An aspartate flanked by greasy helices is the most distinctive feature of this site: in the starting model it draws two arginines from the binder. The target is a HTH tetR-type domain-containing protein from Pseudomonas, and the binder is a 64-residue miniprotein. Everything here is computed, not measured: models generate the interfaces, and scoring them gives the predicted binding effects.

Target sequence: MRVLSPSAEKICLVAVEQFAESGYDAASLNDIAVAVGMRKPSLYAHFSGKVDLFEAVFERAIEAERLYVEGCFAGDGGLPGALYAQQLSERFLESAHLRFLLRAAFFPPADLRPLVSSGFEGYLARMGEVFGKALEQQFPTLDGEKRELFVDAYLGVIDSLIVELIYAGQAAYERRLRAMWTIFAASLRAAV

Starting binder sequence: MSDRDYFFLKRLSRNLSAMVILFYYYVDDNGDDDDDRDDDDDGVTIDAFLDVFDWFFRRLALFL

Folding the sequences together gives this model.
């Protein structure tokens, strides 16, 4: 992750809100500079343009949400993955990083599609790794082939939830979570 | 189909794969599964899987 000065980090924190709310195309470097409380030339001393700023913000959003996933799994007292799946809707409301990340993934800027695709797939892959370790620790007799299948199934559950967050909203998310988690938990118990 | 649609369809595809996996293990009564001992919420039925499958098609229809 690119190392930034405190001023550049502040620019990123303001920018993520603008990108999350308005999208890449509508976001304005001038509006970001005003919101940070600096002149536009001072912003350009840190970032060469909107692409450069977006890349720095994207790296930070990935890091923030990766740490959140890891924290949820570390604090999980029930069936692996339940806490993150339960918390994701509230995280979406709280975190401009998550809102930005999901918006970028579903509606990528044309010139940034490879960066966004690679970064988001890496984020999901890390989630799968953390979930797989939790399965191994809690169900050590579950063989590796079954564990890999349930990792893929969990990621499928998460995929259905992020679709609801983007396209439908919290009520649809809660209905989907109940349906998918009931099925997932029953199937996992049957397999262990 | 646009590149934006690809990300959305990949999410639906992985969910479909998840449903196949989950159905397989749900109906597998081999091993240490004690499902006849507990009758509280056999709420996961074939109808539950069909409901999630219907959801899949309704979300796919957003792009058709």
């Amino acid at each position: 992750m690119r190392v930034l000065s405190p001023s550049a980090e502040k620019i990123c924190l303001v920018a993520v809100e603008q990108f999350a709310e308005s999208g890449y195309d509508a976001a304005s470097l001038n509006d970001i500079a005003v919101a940070v409380g600096m002149r536009k030339p001072s912003l350009y001393a840190h970032f060469s343009g909107k692409v450069d700023l977006f890349e720095a913000v994207f790296e930070r959003a990935i890091e923030a949400e990766r740490l959140y996933v890891e924290g949820c799994f570390a604090g999980d007292g029930g069936l692996p993955g339940a806490l993150y799946a339960q918390q994701l809707s509230e995280r979406f409301l709280e975190s401009a990083h998550l809102r930005f990340l999901l918006r970028a993934a579903f509606f990528p800027p044309a010139d940034l599609r490879p960066l966004v695709s690679s970064g988001f797939e890496g984020y999901l892959a890390r989630m799968g790794e953390v979930f797989g370790k939790a399965l191994e620790q809690q169900f050590p007799t579950l063989d590796g082939e079954k564990r890999e299948l349930f990792v893929d199934a969990y990621l499928g559950v998460i995929d259905s939830l992020i679709v609801e967050l983007i396209y439908a909203g919290q009520a649809a998310y809660e209905r989907r979570l109940r349906a998918m988690w009931t099925i997932f938990a029953a199937s996992l118990r049957a397999a262990v | 189909m646009s590149d934006r649609d690809y990300f959305f369809l990949k999410r639906l595809s992985r969910n479909l794969s998840a449903m196949v996996i989950l159905f397989y293990y749900y109906v597998d009564d081999n091993g240490d599964d004690d499902d006849d001992r507990d009758d509280d919420d056999d709420g996961v039925t074939i109808d539950a899987f069909l409901d999630v499958f219907d959801w899949f098609f309704r979300r796919l229809a957003l792009f058709l």

The aspartate is the target's Asp159. In the starting model, the binder's Arg11 and Arg14 form salt bridges with it and with the target's Glu121. Further along binder helix 1, Leu22 sits among the target's Phe150, Ala153, Ile183, Phe184 and Ser187. Binder helix 2 covers Ile183, Met180 and Glu164. The starting design is the first baseline; a trial's swaps are kept only if the pair is predicted to improve on the baseline.

Trial 1. On binder helix 1, Ile21 becomes Met, and near the end of helix 2, Phe63 becomes Ile. How does I21M/F63I compare with the baseline?

Prediction: I21M/F63I is a poorer predicted binder, so the baseline stays. Ile21 packs against the target's Leu149, while Phe63 has no steady contact. The new pose is unreliable, so the contacts leave the cause open; a floppier side chain at 21 may fit less well.

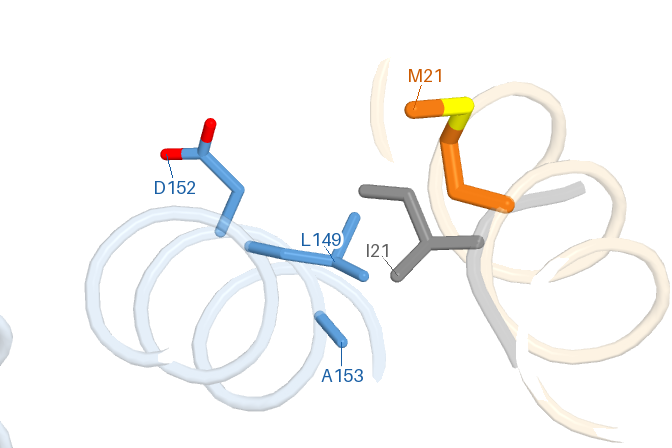
Close-up of I21M, with the old side chain gray, the new one orange, and the target's Leu149, Asp152 and Ala153 blue. Here and below, any dashes link polar atoms that lie close in one sampled model; the text follows the consensus of the predictions, so the two can differ.

Trial 2. What does L12A/V52Q do, with the first swap on helix 1 and the second on helix 2?

Prediction: The pair scores below the baseline, which is kept. Leu12 makes no steady target contact, but Val52 rests on the target's Met180 and Ile183. Polar Gln probably suits those oily neighbors less well, though the model gives no dependable new pose to confirm it.

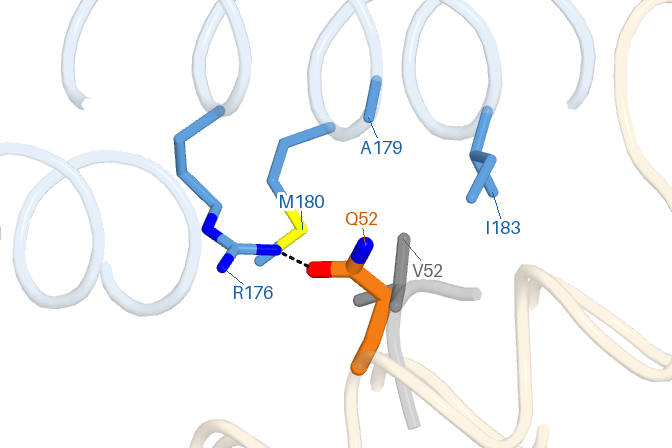
Close-up of V52Q with the target's Arg176, Ala179, Met180 and Ile183.

Trial 3. Two helix 1 side chains shrink in F8L/L22A. Is the result better or worse?

Prediction: It is predicted to bind worse, and neither swap is carried forward. Phe8 lies against the target's Val163 and Tyr167; Leu22 fills the space among Phe150, Ala153, Ile183, Phe184 and Ser187. Lost bulk is a likely reason, but the pair can't be split and its new contacts are uncertain.

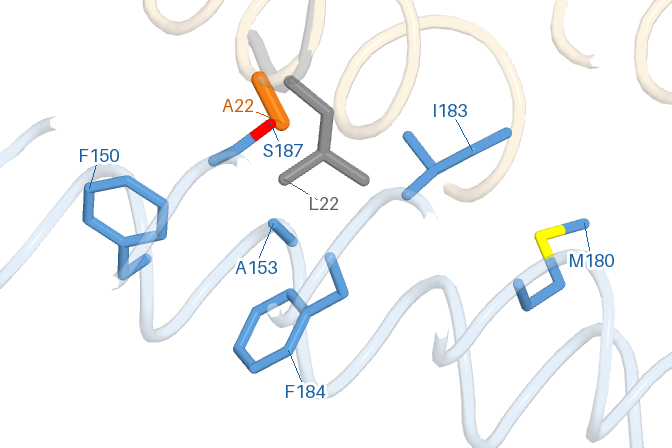
Close-up of L22A with the target's Phe150, Ala153, Met180, Ile183, Phe184 and Ser187.

Trial 4. F8Y adds a hydroxyl to one helix 1 ring, and I21L reshapes a side chain further along. What follows?

Prediction: The predicted effect is negative, and the baseline stands. Phe8 touches Val163 and Tyr167 on the target, and Ile21 touches Leu149. Tyr's added polarity may be unwelcome beside Val163, but without a trustworthy new pose this remains a guess.

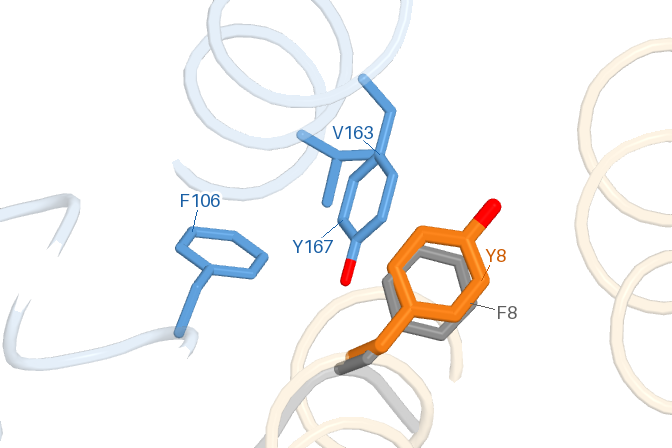
Close-up of F8Y with the target's Phe106, Val163 and Tyr167.

Trial 5. R11F replaces a charged helix 1 residue with an aromatic one, while L62Y alters helix 2. Does the pair help?

Prediction: No; R11F/L62Y is a poorer predicted binder and is dropped. Arg11 bridges the target's Glu121 and Asp159 and also packs on Ile162 and Val163, whereas Leu62 has no steady contact. Phe cannot replace the positive charge, which plausibly contributes to the loss. The new contacts are unresolved.

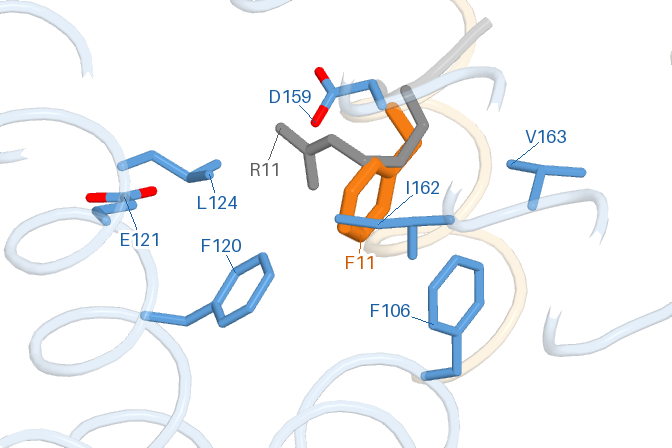
Close-up of R11F with the target's Phe106, Phe120, Glu121, Leu124, Asp159, Ile162 and Val163.

Trial 6. What if both helix 1 arginines go, in R11A/R14F?

Prediction: The pair scores far below the baseline, which remains in place. Both arginines form salt bridges with the target's Glu121 and Asp159, and Arg14 also packs on Leu155 and Gly156. Removing two positive charges facing two acids is a likely cause, although the altered pose is not reliable.

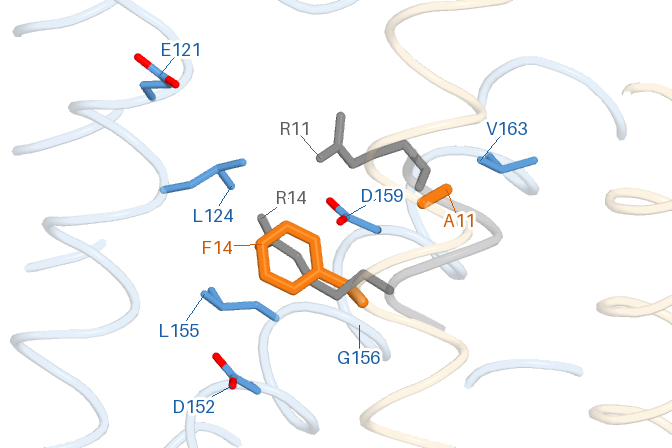
Close-up of R14F and R11A with the target's Glu121, Leu124, Asp152, Leu155, Gly156, Asp159 and Val163.

Trial 7. L22I keeps a greasy side chain on helix 1 but changes its branching; V44A trims one in the loop between the helices. What is the effect?

Prediction: L22I/V44A is predicted to be deleterious, so the baseline is unchanged. Leu22 packs among Phe150, Ala153, Ile183, Phe184 and Ser187, and its backbone hydrogen-bonds to Ser187. Val44 covers Thr182, Ile183 and Ala186. Poorer shape matching or lost bulk could be responsible; no firm new pose separates them.

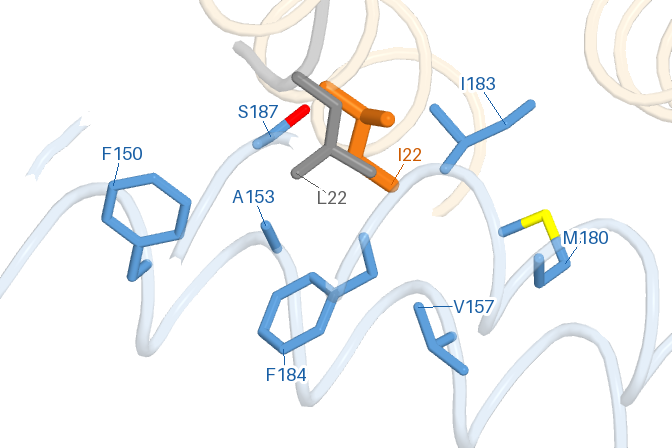
Close-up of L22I with the target's Phe150, Ala153, Val157, Met180, Ile183, Phe184 and Ser187.

Trial 8. R11H and Y25N both fall on helix 1. How does the pair fare?

Prediction: It is predicted to bind much worse, and the baseline holds. Arg11 pairs with Glu121 and Asp159, while Tyr25 lies over the target's Lys146, Leu149, Phe150 and Ala191. His carries less dependable positive charge than Arg, and Asn is smaller than Tyr, so either swap may hurt. The new contacts are not clear.

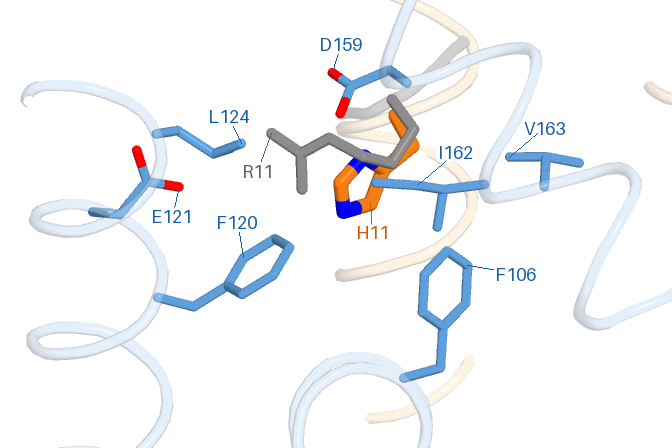
Close-up of R11H with the target's Phe106, Phe120, Glu121, Leu124, Asp159, Ile162 and Val163.

Trial 9. Near the start of helix 1, D3N removes a charge and F8I removes a ring. Better or worse?

Prediction: Worse: the pair scores below the baseline and is not kept. Asp3 forms a salt bridge with the target's Arg113, and Phe8 packs on Val163 and Tyr167. Neutral Asn cannot keep that charge pairing, a probable cost, but F8I may matter as well and the new pose is uncertain.

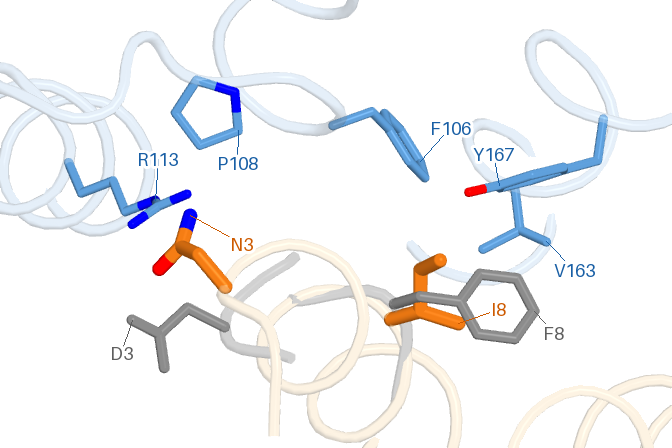
Close-up of F8I and D3N with the target's Phe106, Pro108, Arg113, Val163 and Tyr167.

Trial 10. R11W/I21F puts two aromatic side chains on helix 1. Is this favorable?

Prediction: The predicted effect is negative, leaving the baseline as it was. Arg11 gives up its salt bridges to Glu121 and Asp159, and Ile21 its place against Leu149. Trp is large but uncharged, so it likely leaves the acids unpaired. What it touches instead cannot be read with confidence.

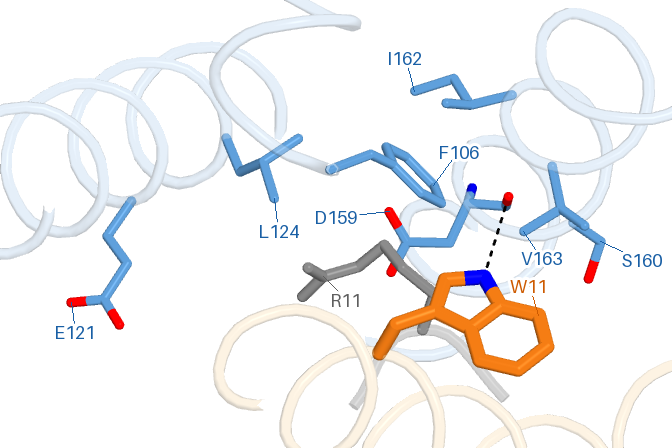
Close-up of R11W with the target's Phe106, Glu121, Leu124, Asp159, Ser160, Ile162 and Val163.

Trial 11. K10F and R14M each exchange a positive helix 1 residue for a greasy one. What happens?

Prediction: K10F/R14M is a poorer predicted binder, and the baseline is retained. Lys10 bridges Glu121; Arg14 bridges Glu121 and Asp159. Lost charge pairing is the simplest inference, though the blame can't be divided and the new pose is unsettled.

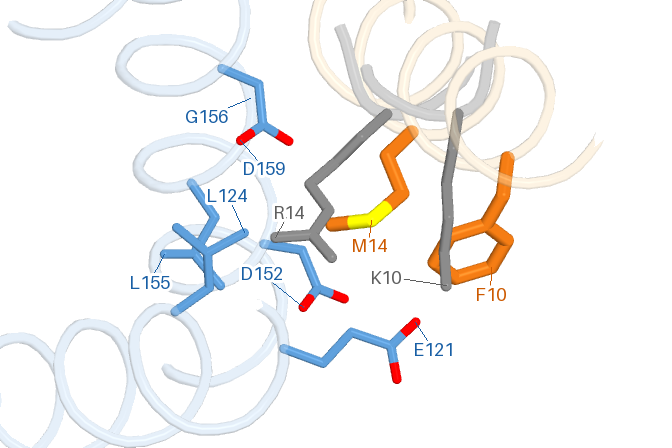
Close-up of R14M and K10F with the target's Glu121, Leu124, Asp152, Leu155, Gly156 and Asp159.

Trial 12. L22I returns, now with A48Q on helix 2. What does this pairing do?

Prediction: It is predicted to be strongly deleterious, and the baseline survives. Leu22 occupies the greasy patch around Phe150 and Ile183, and Ala48 also packs on Ile183. Gln is bulkier and polar, which may disturb that patch, but no dependable pose shows how.

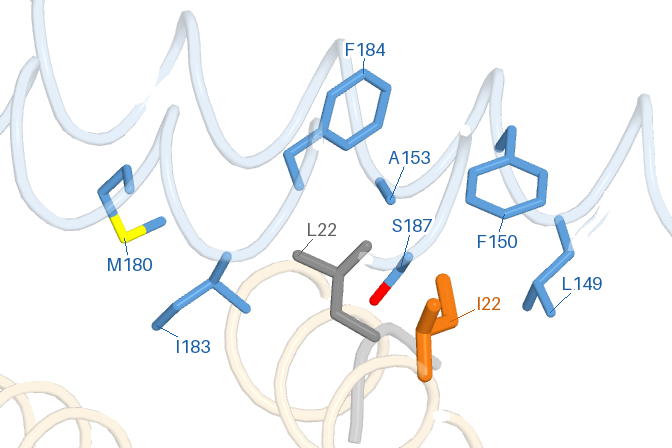
Close-up of L22I with the target's Leu149, Phe150, Ala153, Met180, Ile183, Phe184 and Ser187.

Trial 13. L12F and M19W both enlarge helix 1 side chains. Does the added bulk help?

Prediction: The pair is a better predicted binder, and both swaps enter the new baseline. Met19 has only slight contact with the target's Met180. Trp19 packs on Ala153, Val157, Met180, Ile183 and Phe184, and its side chain hydrogen-bonds to the backbone of Ala153. Residue 12 has no steady contact before or after. The larger aromatic surface at 19 probably helps, but the whole pose also shifts: Arg14 gains a salt bridge with Asp152, while Arg11 loses Ile162 and Val163.

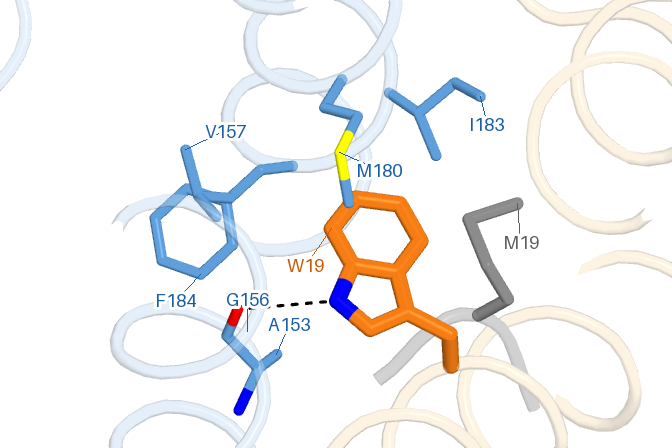
Close-up of M19W with the target's Ala153, Gly156, Val157, Met180, Ile183 and Phe184.

Trial 14. N15D/I21E adds two negative charges to helix 1. What should one expect from this acid-bearing site?

Prediction: The pair scores far above the baseline, and both swaps are carried forward. Asn15 packs on Gly156 and hydrogen-bonds to Asp159; Asp15 packs on both but brings like charge near Asp159. Glu21 still packs on Leu149, with like charge near the target's Glu145. These contacts don't explain the gain. Elsewhere, Phe7 gains Glu121 and Phe63 gains Phe106.

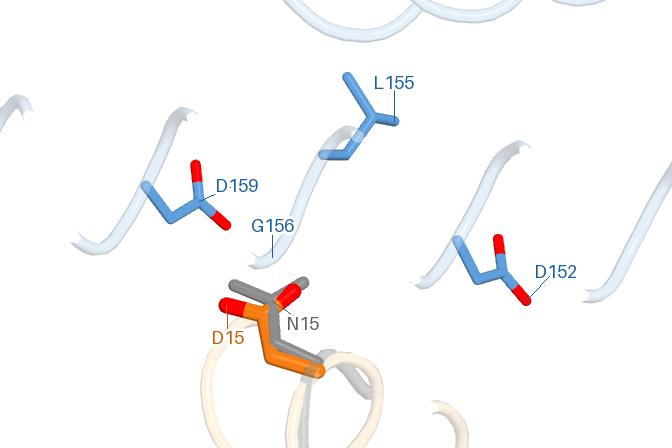
Close-up of N15D with the target's Asp152, Leu155, Gly156 and Asp159.

Trial 15. M1L changes the chain's first residue, and L22A again shortens the helix 1 side chain. How does the new baseline respond?

Prediction: Badly: the pair is predicted to bind far worse and is discarded. Residue 1 has no steady contact in either form. Leu22 packs on Leu149, Phe150, Ala153 and Ser187; Ala22 keeps only Phe150. The lost bulk likely matters, and Trp19 also loses its hydrogen bond to Ala153.

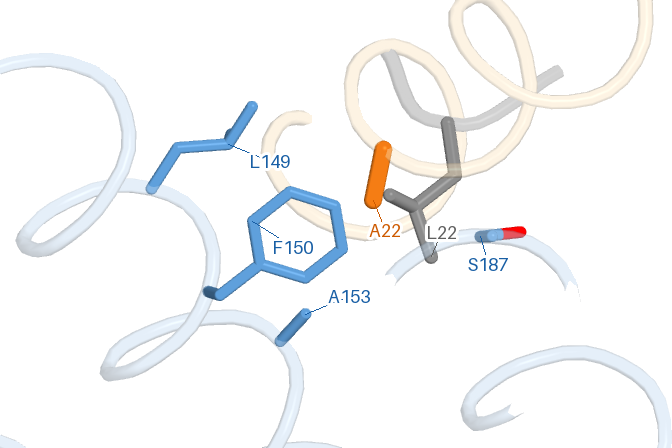
Close-up of L22A with the target's Leu149, Phe150, Ala153 and Ser187.

Trial 16. D15N restores the earlier helix 1 residue, while V44T makes the loop side chain more polar. What is the result?

Prediction: D15N/V44T scores far below the baseline, so Asp15 and Val44 stay. Asn15 regains its hydrogen bond to Asp159, yet the pair still falls. Thr44 loses Val44's packing on Thr182 and Ile183, perhaps because it is more polar. The two effects are not separated.

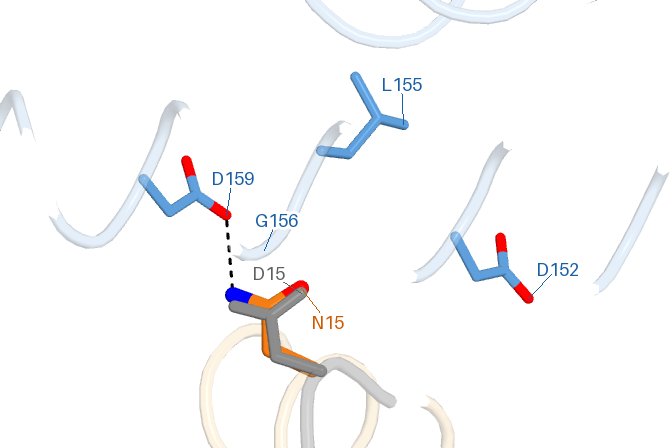
Close-up of D15N with the target's Asp152, Leu155, Gly156 and Asp159.

Trial 17. Y25R puts a positive charge on helix 1, and W55F simplifies an aromatic residue on helix 2. Which way does the prediction go?

Prediction: Upward: Y25R/W55F is a better predicted binder and becomes the baseline. Tyr25 packs on Lys146 and Leu149, whereas Arg25 brings like charge near Lys146. Phe55 keeps Ser160, Glu164 and Arg176 but loses Val163 and the hydrogen bond to Glu164. The listed contacts don't account for the gain; Asp3 does regain packing on Arg113.

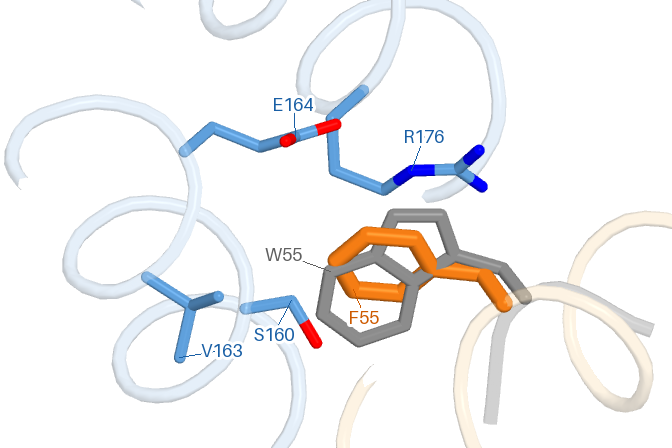
Close-up of W55F with the target's Ser160, Val163, Glu164 and Arg176.

The best design overall is this one, carrying L12F/M19W/N15D/I21E/Y25R/W55F, and it is predicted to bind far better than the start.

Final binder sequence: MSDRDYFFLKRFSRDLSAWVELFYRYVDDNGDDDDDRDDDDDGVTIDAFLDVFDFFFRRLALFL

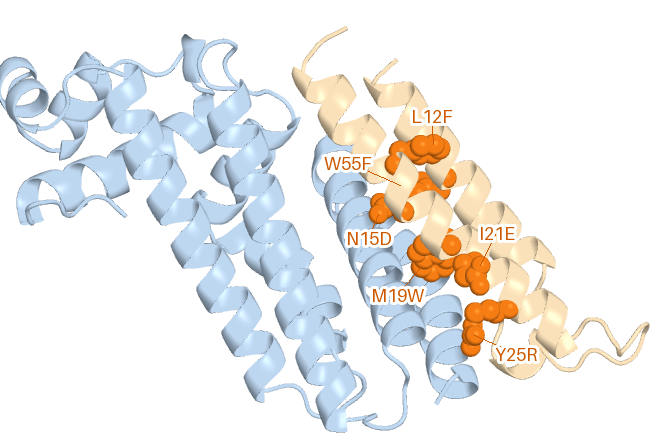
The whole final complex, with the target pale blue, the binder pale orange, and the side chains that differ from the start shown as orange spheres.

What does this target want from a binder? The predictions favor a greasy core on helix 1. Leu22 is the steadiest choice beside Leu149, Phe150 and Ala153: every trial with Ile or Ala there scores lower, though always alongside another swap. Trp19 suits the neighboring surface of Ala153, Val157, Met180 and Ile183, with some credit possibly due to the shifted pose. Around it, Val44, Ala48 and Val52 are best left small to medium and greasy, since pairs that alter them score lower.

Facing the acids Glu121, Asp152 and Asp159, the predictions favor positive side chains at 10, 11 and 14; each pair that removes one does worse. Phe8 and Asp3 also look worth keeping, with the same doubt about paired swaps.

Charge matching alone is not a full guide. Asp15 and Glu21 arrive in a strongly favorable pair, and a pair that reverses Asp15 does much worse, despite like charge nearby. Arg25 and Phe55 also arrive together in a gain, while Asn25 appears only in a losing pair. The predictions favor keeping these residues, but the contacts do not show why. What they most clearly advise against is shrinking Leu22 or stripping the arginines that face the acids.